Target, head completion nuclease: MAGRNTIKTKFECRNPAKYVGDPSNIICRSSWERFFASNLDNNPQVEKWASEEIAIKYVSPKDGEVHRYFVDFLVKFKSGKVVLVEVKPFGQTQPPQKPKKNSNKAVARYHEEYMTFAVNQAKWHAAREFCKRNGFTFEVVTENELRKLGMPI

Starting binder, a nanobody (VHH): QVQLVESGGGLVQPGGSLRLSCAASGSNFSNYIMGWYRQAPGKQRELVAHIILGRITNYADSVKGRFTISRDNAKNTVYLQMNSLKPEDTAVYYCNEDRVWRRGVPDDDDLPDESWGQGTQVTVSS

Backbone model:
């Protein structure tokens, strides 16, 4: 089964009152995000949830400029806990491996992968700081968590 | 351009109630997390309650079940209903806006990332 594929289709929720935003226009960008959204929609312990409805600022290490990034999910549990969630393959939460070859192509690919990793780390640092000042929790959900939720991957 | 004006503070006996108001001007509620913070003498400012995306409420443990945050979009005003007040609730209460960006809502980079009101005193004593 494919991991994070780019599927740009509307998500149709069964419990629109739980969704924060326009429930007729819920966007999920991958099969992993669709599965997670379906899980939130059906979970009785989730009071409210949103998908890509809010963005926060971060400074990109790529160009040193302020950018905005939309958080994958915001979740309010009936317990009162508020969680911001990023869905990402585990490998992309780790620094890329240095190349075994010193070819120009291998080195260039490593630098590109490292820059992508650095941008993600900057986003997640900003998300953690946002969560800290607002009393929220930030979580990264990988294939490990999705498998525990029953996704066949 | 953003202005937050708190009102409704005062002196009240233990067990009493107060309702704080925060009138906002120059900002779009949907682009901010609205909240109440408080600061007692000699202590750090602490979160009391948020209203997130206009629909999600979040409370400090010390006030859950006693305080209720709400908003009136037509009046651009956020409220904090404070019931069963205790002496430890004595503090200056501040209204706060903490900016988020919303999908489908125009971005106005001229607005500040965060704004604070001047505060309103709440005193709970016999």
């Amino acid at each position: 089964m494919a991991g994070r594929n780019t599927i740009k289709t509307k998500f149709e929720c069964r419990n629109p009152a739980k969704y924060v935003g326009d429930p007729s226009n819920i966007i999920c960008r991958s099969s992993w995000e669709r599965f997670f959204a379906s899980n939130l929609d059906n979970n009785p312990q989730v009071e409210k949830w949103a998908s890509e409805e809010i963005a926060i600022k971060y400074v990109s290490p790529k160009d040193g400029e302020v950018h905005r990034y939309f958080v994958d999910f915001l979740v309010k549990f009936k317990s009162g806990k508020v969680v911001l969630v990023e869905v990402k393959p585990f490998g992309q939460t780790q620094p890329p491996q240095k190349p075994k070859k010193n070819s120009n192509k291998a080195v260039a690919r490593y630098h590109e992968e490292y820059m992508t990793f650095a941008v993600n780390q900057a986003k997640w640092h900003a998300a953690r700081e946002f969560c800290k000042r607002n009393g929220f929790t930030f979580e990264v959900v990988t294939e490990n968590e999705l498998r525990k939720l029953g996704m066949p991957i | 351009q953003v202005q937050l004006v708190e009102s409704g503070g005062g002196l009240v006996q233990p067990g009493g109630s107060l309702r704080l108001s925060c009138a906002a001007s120059g900002s779009n509620f949907s682009n901010y997390i609205m909240g109440w913070y408080r600061q007692a003498p000699g202590k750090q400012r602490e979160l009391v309650a948020h209203i997130i995306l206009g629909r999600i409420t979040n409370y400090a443990d010390s006030v859950k079940g006693r305080f209720t945050i709400s908003r009136d979009n037509a009046k651009n005003t956020v409220y904090l209903q404070m019931n069963s007040l205790k002496p430890e609730d004595t503090a200056v209460y501040y209204c706060n806006e903490d900016r988020v960006w919303r999908r489908g809502v125009p971005d106005d980079d001229d607005l500040p990332d965060e704004s604070w009101g001047q505060g309103t005193q709440v005193t709970v004593s016999s």

The site on the target spanned a helix carrying F130, R133 and N134, strands carrying K48, I54, A55, K57 and K76, and loop residues including V20, E53 and F136. The nanobody met it mainly through its CDR2 and CDR3 loops, with help from I33 in CDR1 and Y37 in the framework. Residues are numbered sequentially along each chain, not by an antibody scheme. All structures and outcomes here were computed, and none was measured in an experiment.

The first mutant, D98->Q in CDR3, likely left complex formation unaffected, according to the prediction. The aspartate had formed a salt bridge with target R133 and a hydrogen bond with target N134. Glutamine gave up the charge but hydrogen-bonded to both, which suggested that a neutral polar group could serve here. The starting design remained the running best.

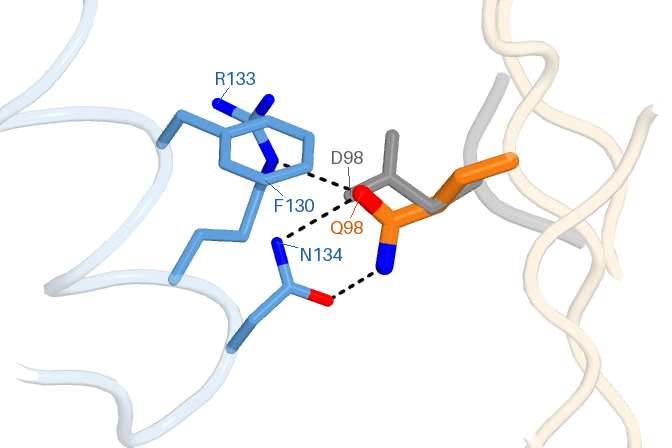
Binder D98->Q beside target F130, R133 and N134, with the old side chain in gray, the new one in orange and target residues in blue. These views use one predicted model apiece and draw its polar contacts as dashes; some don't hold up in repeat predictions, and the text doesn't count them.

For R55->E in CDR2, the predicted affinity was essentially unaltered. The arginine had hydrogen-bonded to the backbone of target A17 and Y19 and rested on V20, but it also brought a positive charge close to target K48. Glutamate removed that repulsion while only grazing target V20 and G21. Gain and loss may have cancelled, and the edit was set aside.

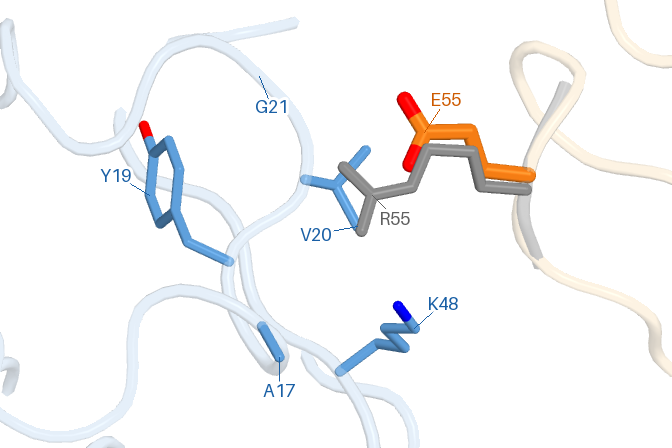
Binder R55->E near target A17, Y19, V20, G21 and K48.

The next mutant combined I52->V with R55->E and D98->Q, and was a predicted winner for binding. In CDR2, the smaller V52 kept the contact with target F136, while E55 now lay against target V20 and formed a salt bridge with K48. Binder Q98 hydrogen-bonded to target R133 and N134, and binder R102 gained a salt bridge with target E53. Two of these edits had been neutral alone and the valine was never tested alone, so the credit belonged to the combination. All three were carried forward in the new running best.

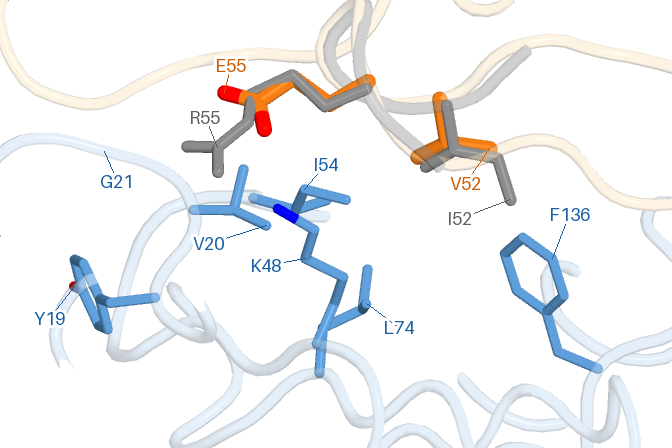
Binder R55->E and I52->V with target residues including V20, K48 and F136.

If L53->M in CDR2 and D113->A in CDR3 were made together, the model indicated, binding would probably be compromised. Methionine kept the leucine's contacts with target V20 and I54 and also reached target E53. Alanine lost the aspartate's salt bridge with target K57 and found no lasting partner. Either the longer, more flexible side chain or the missing charge could have been responsible, and neither edit was kept.

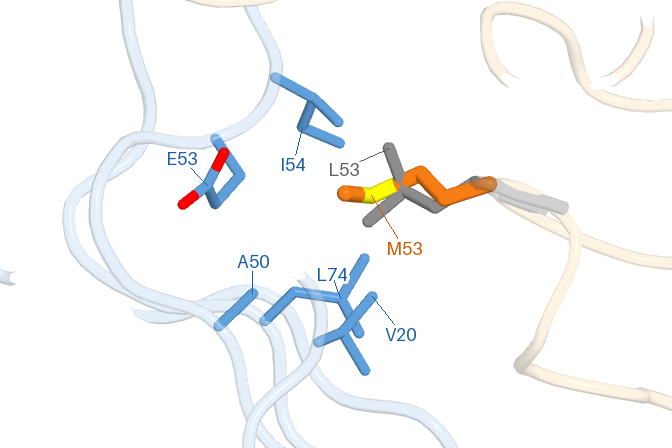
Binder L53->M among target V20, E53, I54 and L74.

D107->P in CDR3 was expected to leave affinity intact. A salt bridge with target R68 gave way to packing of the proline ring against that arginine, and binder W101 lost its packing on target A55. The charge pair therefore seemed dispensable, and the running best stood.

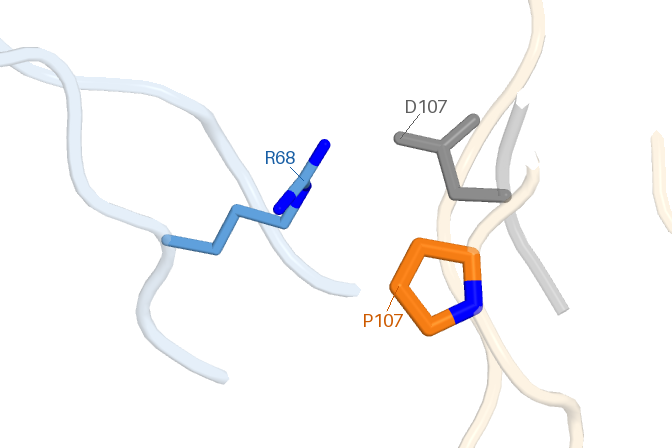
Binder D107->P beside target R68.

Pairing I56->L in CDR2 with W101->Q in CDR3 likely made little difference to modelled complex formation. The leucine stayed on target V20 but exchanged L74 and K76 for K48. The glutamine lost the tryptophan's contact with target K57, yet still touched R68 and kept the backbone hydrogen bond to A55. Such a bond does not require a particular side chain, which may explain why the large ring could be spared. Neither edit was adopted.

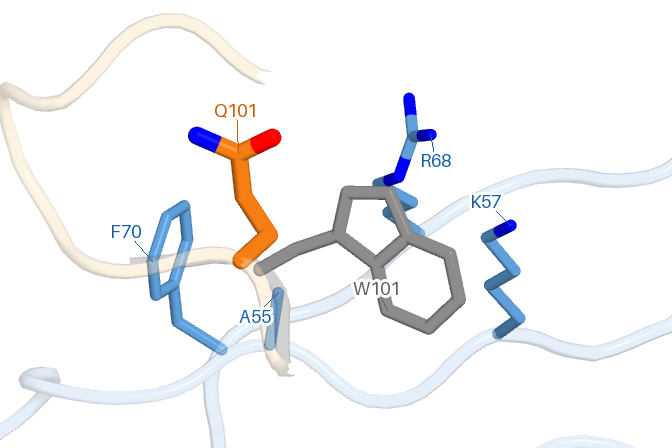
Binder W101->Q near target A55, K57, R68 and F70.

With L53->A and V100->I, predicted affinity was again about unaltered. Alanine lost the leucine's contact with target I54 and only brushed V20, while isoleucine in CDR3 lay against target I54 as valine had. The extra bulk at binder position 100 might have offset the loss at 53, or both changes might have mattered little. The running best was retained.

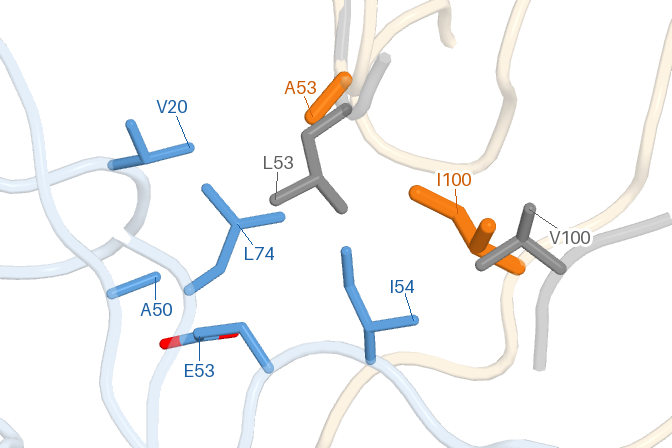
Binder L53->A and V100->I around target V20, E53, I54 and L74.

The mutant carrying I33->R, V100->T and D113->S was a heavy loser in predicted binding. The model could not place this binder reliably, so there were no new contacts to read. Previously, binder I33 had rested on target F130, V100 on target I54, and D113 had paired with target K57. Putting charged or polar groups at two hydrophobic contacts while removing a salt bridge was plausibly too much, although no single edit could be blamed. All were discarded.

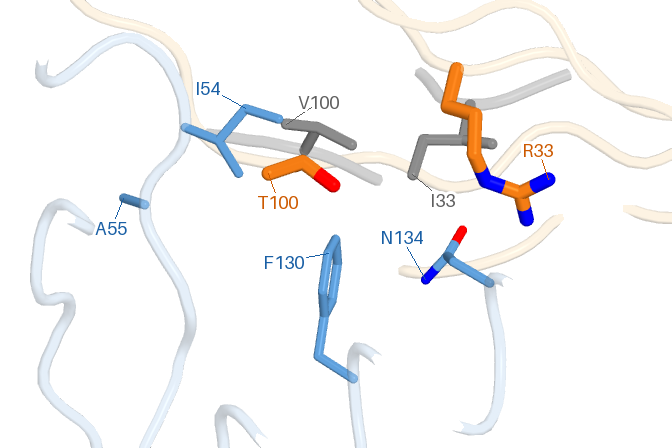
Binder I33->R and V100->T with target I54, A55, F130 and N134.

If T57->L were made in CDR2, binding would probably be improved, by the model's estimate. Threonine and leucine both hydrogen-bonded to target K76 through their backbone, and the new side chain added no target contact. Elsewhere, binder R102 gained packing and a hydrogen bond with target E53, while some contacts with target N134 and A55 were lost. These shifts did not clearly explain the gain. L57 joined the running best.

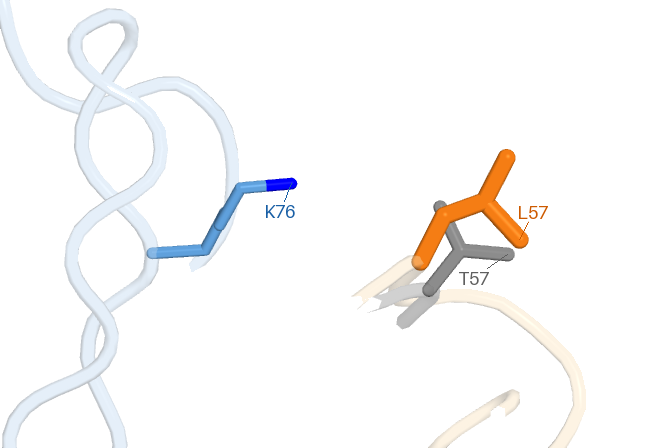
Binder T57->L beside target K76.

N58->L in CDR2 with E114->L in CDR3 was expected to lower affinity. The asparagine had touched target V82 and hydrogen-bonded to the backbone of N134, whereas leucine kept V82 and added F136 but could not make the bond. Binder L114 lay against target R133, which the glutamate had only skimmed. Added hydrophobic contact apparently did not repay the loss of these polar groups, and the pair was dropped.

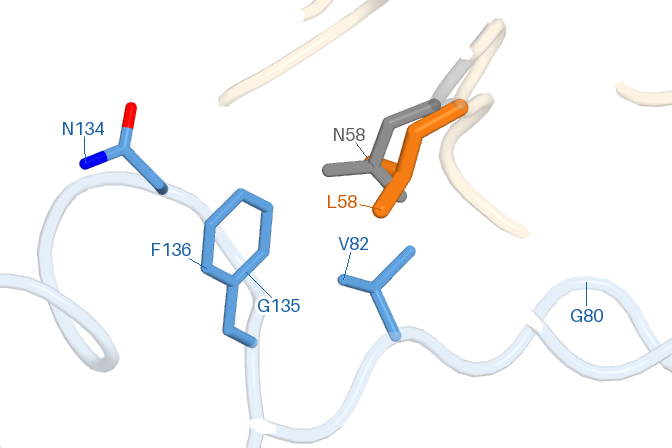
Binder N58->L near target V82, N134, G135 and F136.

Together, E55->S, W101->Y and R103->K likely disfavored complex formation in the model. Serine lost the salt bridge with target K48 and most of the contact with V20. Tyrosine preserved the tryptophan's interactions and added a hydrogen bond to target K57. Lysine, in CDR3, left target F70 and the like-charged R29 to hydrogen-bond with the backbone of target N25. The lost salt bridge was one possible cause, but it was not isolated. The running best was unchanged.

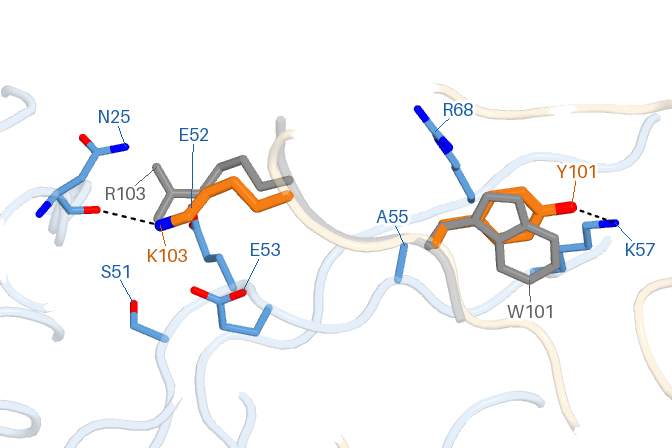
Binder W101->Y and R103->K with target residues including N25, A55, K57 and R68.

Predicted affinity for L57->G was compromised. The backbone hydrogen bond to target K76 survived, so that bond could not explain the ranking of leucine above both threonine and glycine. Binder R102 lost the packing and hydrogen bond with target E53 that had appeared with leucine. The leucine may have acted indirectly by steadying the binder's conformation, which flexible glycine would do poorly. L57 stayed.

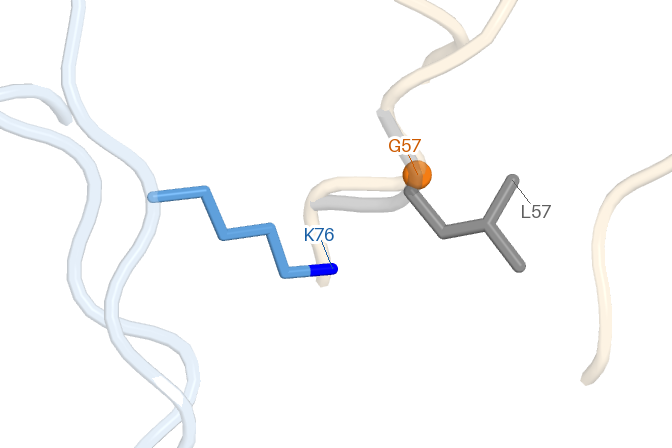
Binder L57->G beside target K76.

I would call W101->M with R102->N, both in CDR3, a predicted winner. Methionine left target K57 and R68 to lie against E53 and F70, and asparagine gave up the arginine's hold on target E53. Their neighbors took over: binder V100 now made the backbone hydrogen bond with target A55 and also touched F130, while binder R103 paired with target E53 and no longer sat near R29. The loop seemed to have settled into a better arrangement. Both edits entered the running best, with the credit shared.

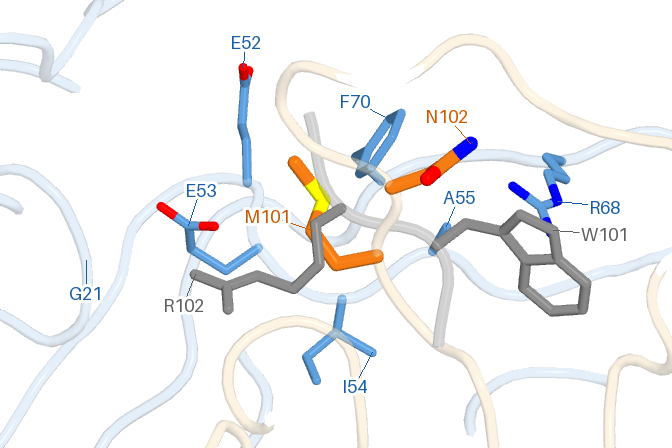
Binder W101->M and R102->N near target E53, A55, R68 and F70.

If D113->T were made, modelled binding would probably be untouched. Threonine lost the salt bridge with target K57 and made no persistent contact in its place. That bridge thus appeared optional, which cast more suspicion on the other edits in the earlier mutants that had removed it, although the backgrounds differed. The running best kept D113.

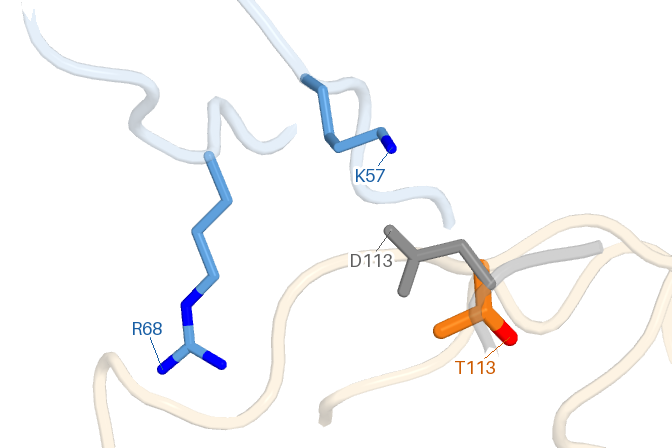
Binder D113->T near target K57 and R68.

E55->D with D107->Y was expected to lower affinity. The shorter aspartate still touched target V20 and paired with K48. Tyrosine lay against target R68 and hydrogen-bonded to it, where D107 by now had no stable contact. However, binder M101 and R103 both lost target E53, and R103 shifted toward target E52 and the like-charged R29. This disturbance of CDR3 may have outweighed the new contacts, and neither edit was kept.

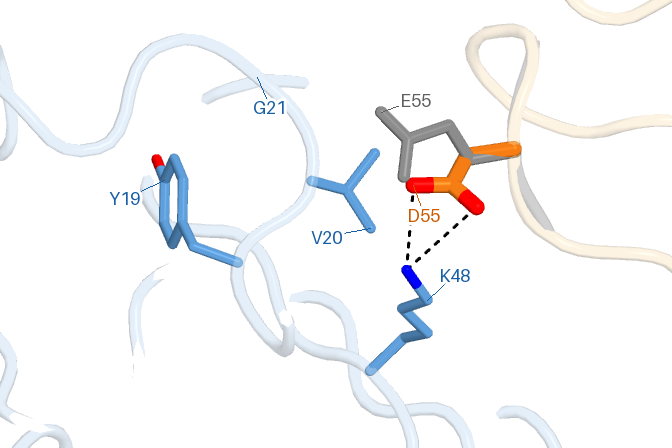
Binder E55->D near target Y19, V20, G21 and K48.

L53->Y likely disfavored complex formation strongly, according to the prediction. Tyrosine kept target V20 but traded I54 for E53. Binder I33 also lost target F130 and F136, and binder I56 lost target L74, as though the ring had pushed the surfaces apart. A size limit would fit all the variants here: alanine had been tolerated and methionine had appeared in a poorer mutant, though each came with a second edit. Leucine was retained.

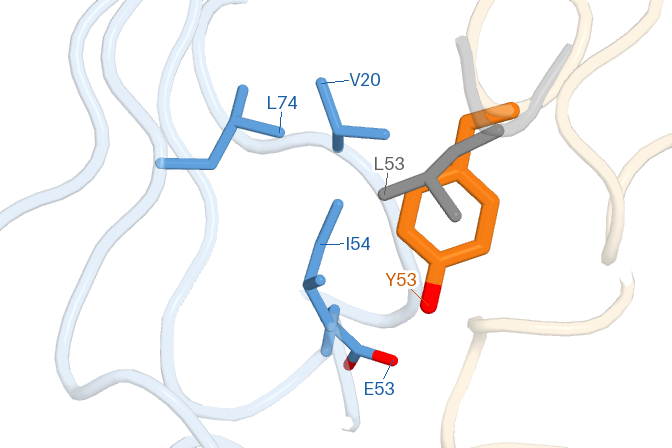
Binder L53->Y among target V20, E53, I54 and L74.

The overall best was therefore the mutant that introduced M101 and N102. It differed from the start by I52->V, R55->E, T57->L, D98->Q, W101->M and R102->N, and was predicted to bind far better, with a confidently modelled interface.

Final binder: QVQLVESGGGLVQPGGSLRLSCAASGSNFSNYIMGWYRQAPGKQRELVAHIVLGEILNYADSVKGRFTISRDNAKNTVYLQMNSLKPEDTAVYYCNEQRVMNRGVPDDDDLPDESWGQGTQVTVSS

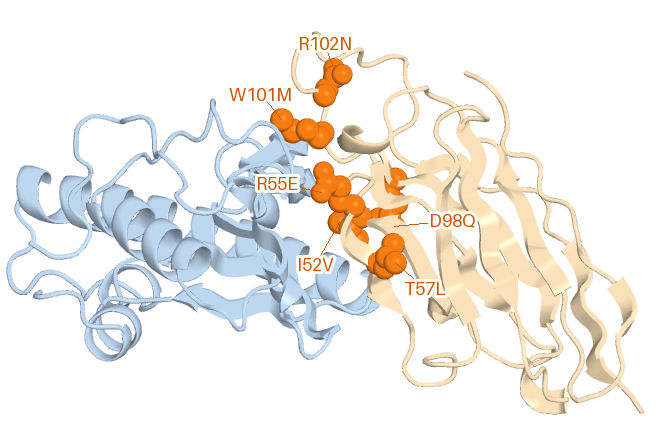
The final complex, with the target in pale blue, the binder in pale orange and side chains that differ from the start as orange spheres.

For this target, the predictions favored modest aliphatic side chains on the hydrophobic surfaces: binder I33 and V52 against target F130 and F136, L53 and I56 around target V20, and V100 against target I54. They also favored leucine at binder position 57, whose backbone held target K76, and M101 together with N102, an arrangement in which binder V100 bonded to the backbone of target A55 and binder R103 paired with target E53. Around target R133 and N134, the best model used hydrogen-bonding groups at binder positions 37, 50, 58 and 98. Glutamate at binder position 55 complemented target K48, although it brought no gain alone, and the acids at binder positions 107 and 113 were replaceable.

The predictions argued most clearly against a bulky ring at binder position 53 and glycine at 57. With less certainty, since the edits came in groups, they argued against charged or polar residues at 33 and 100, leucines at 58 and 114, and shorter side chains at 55.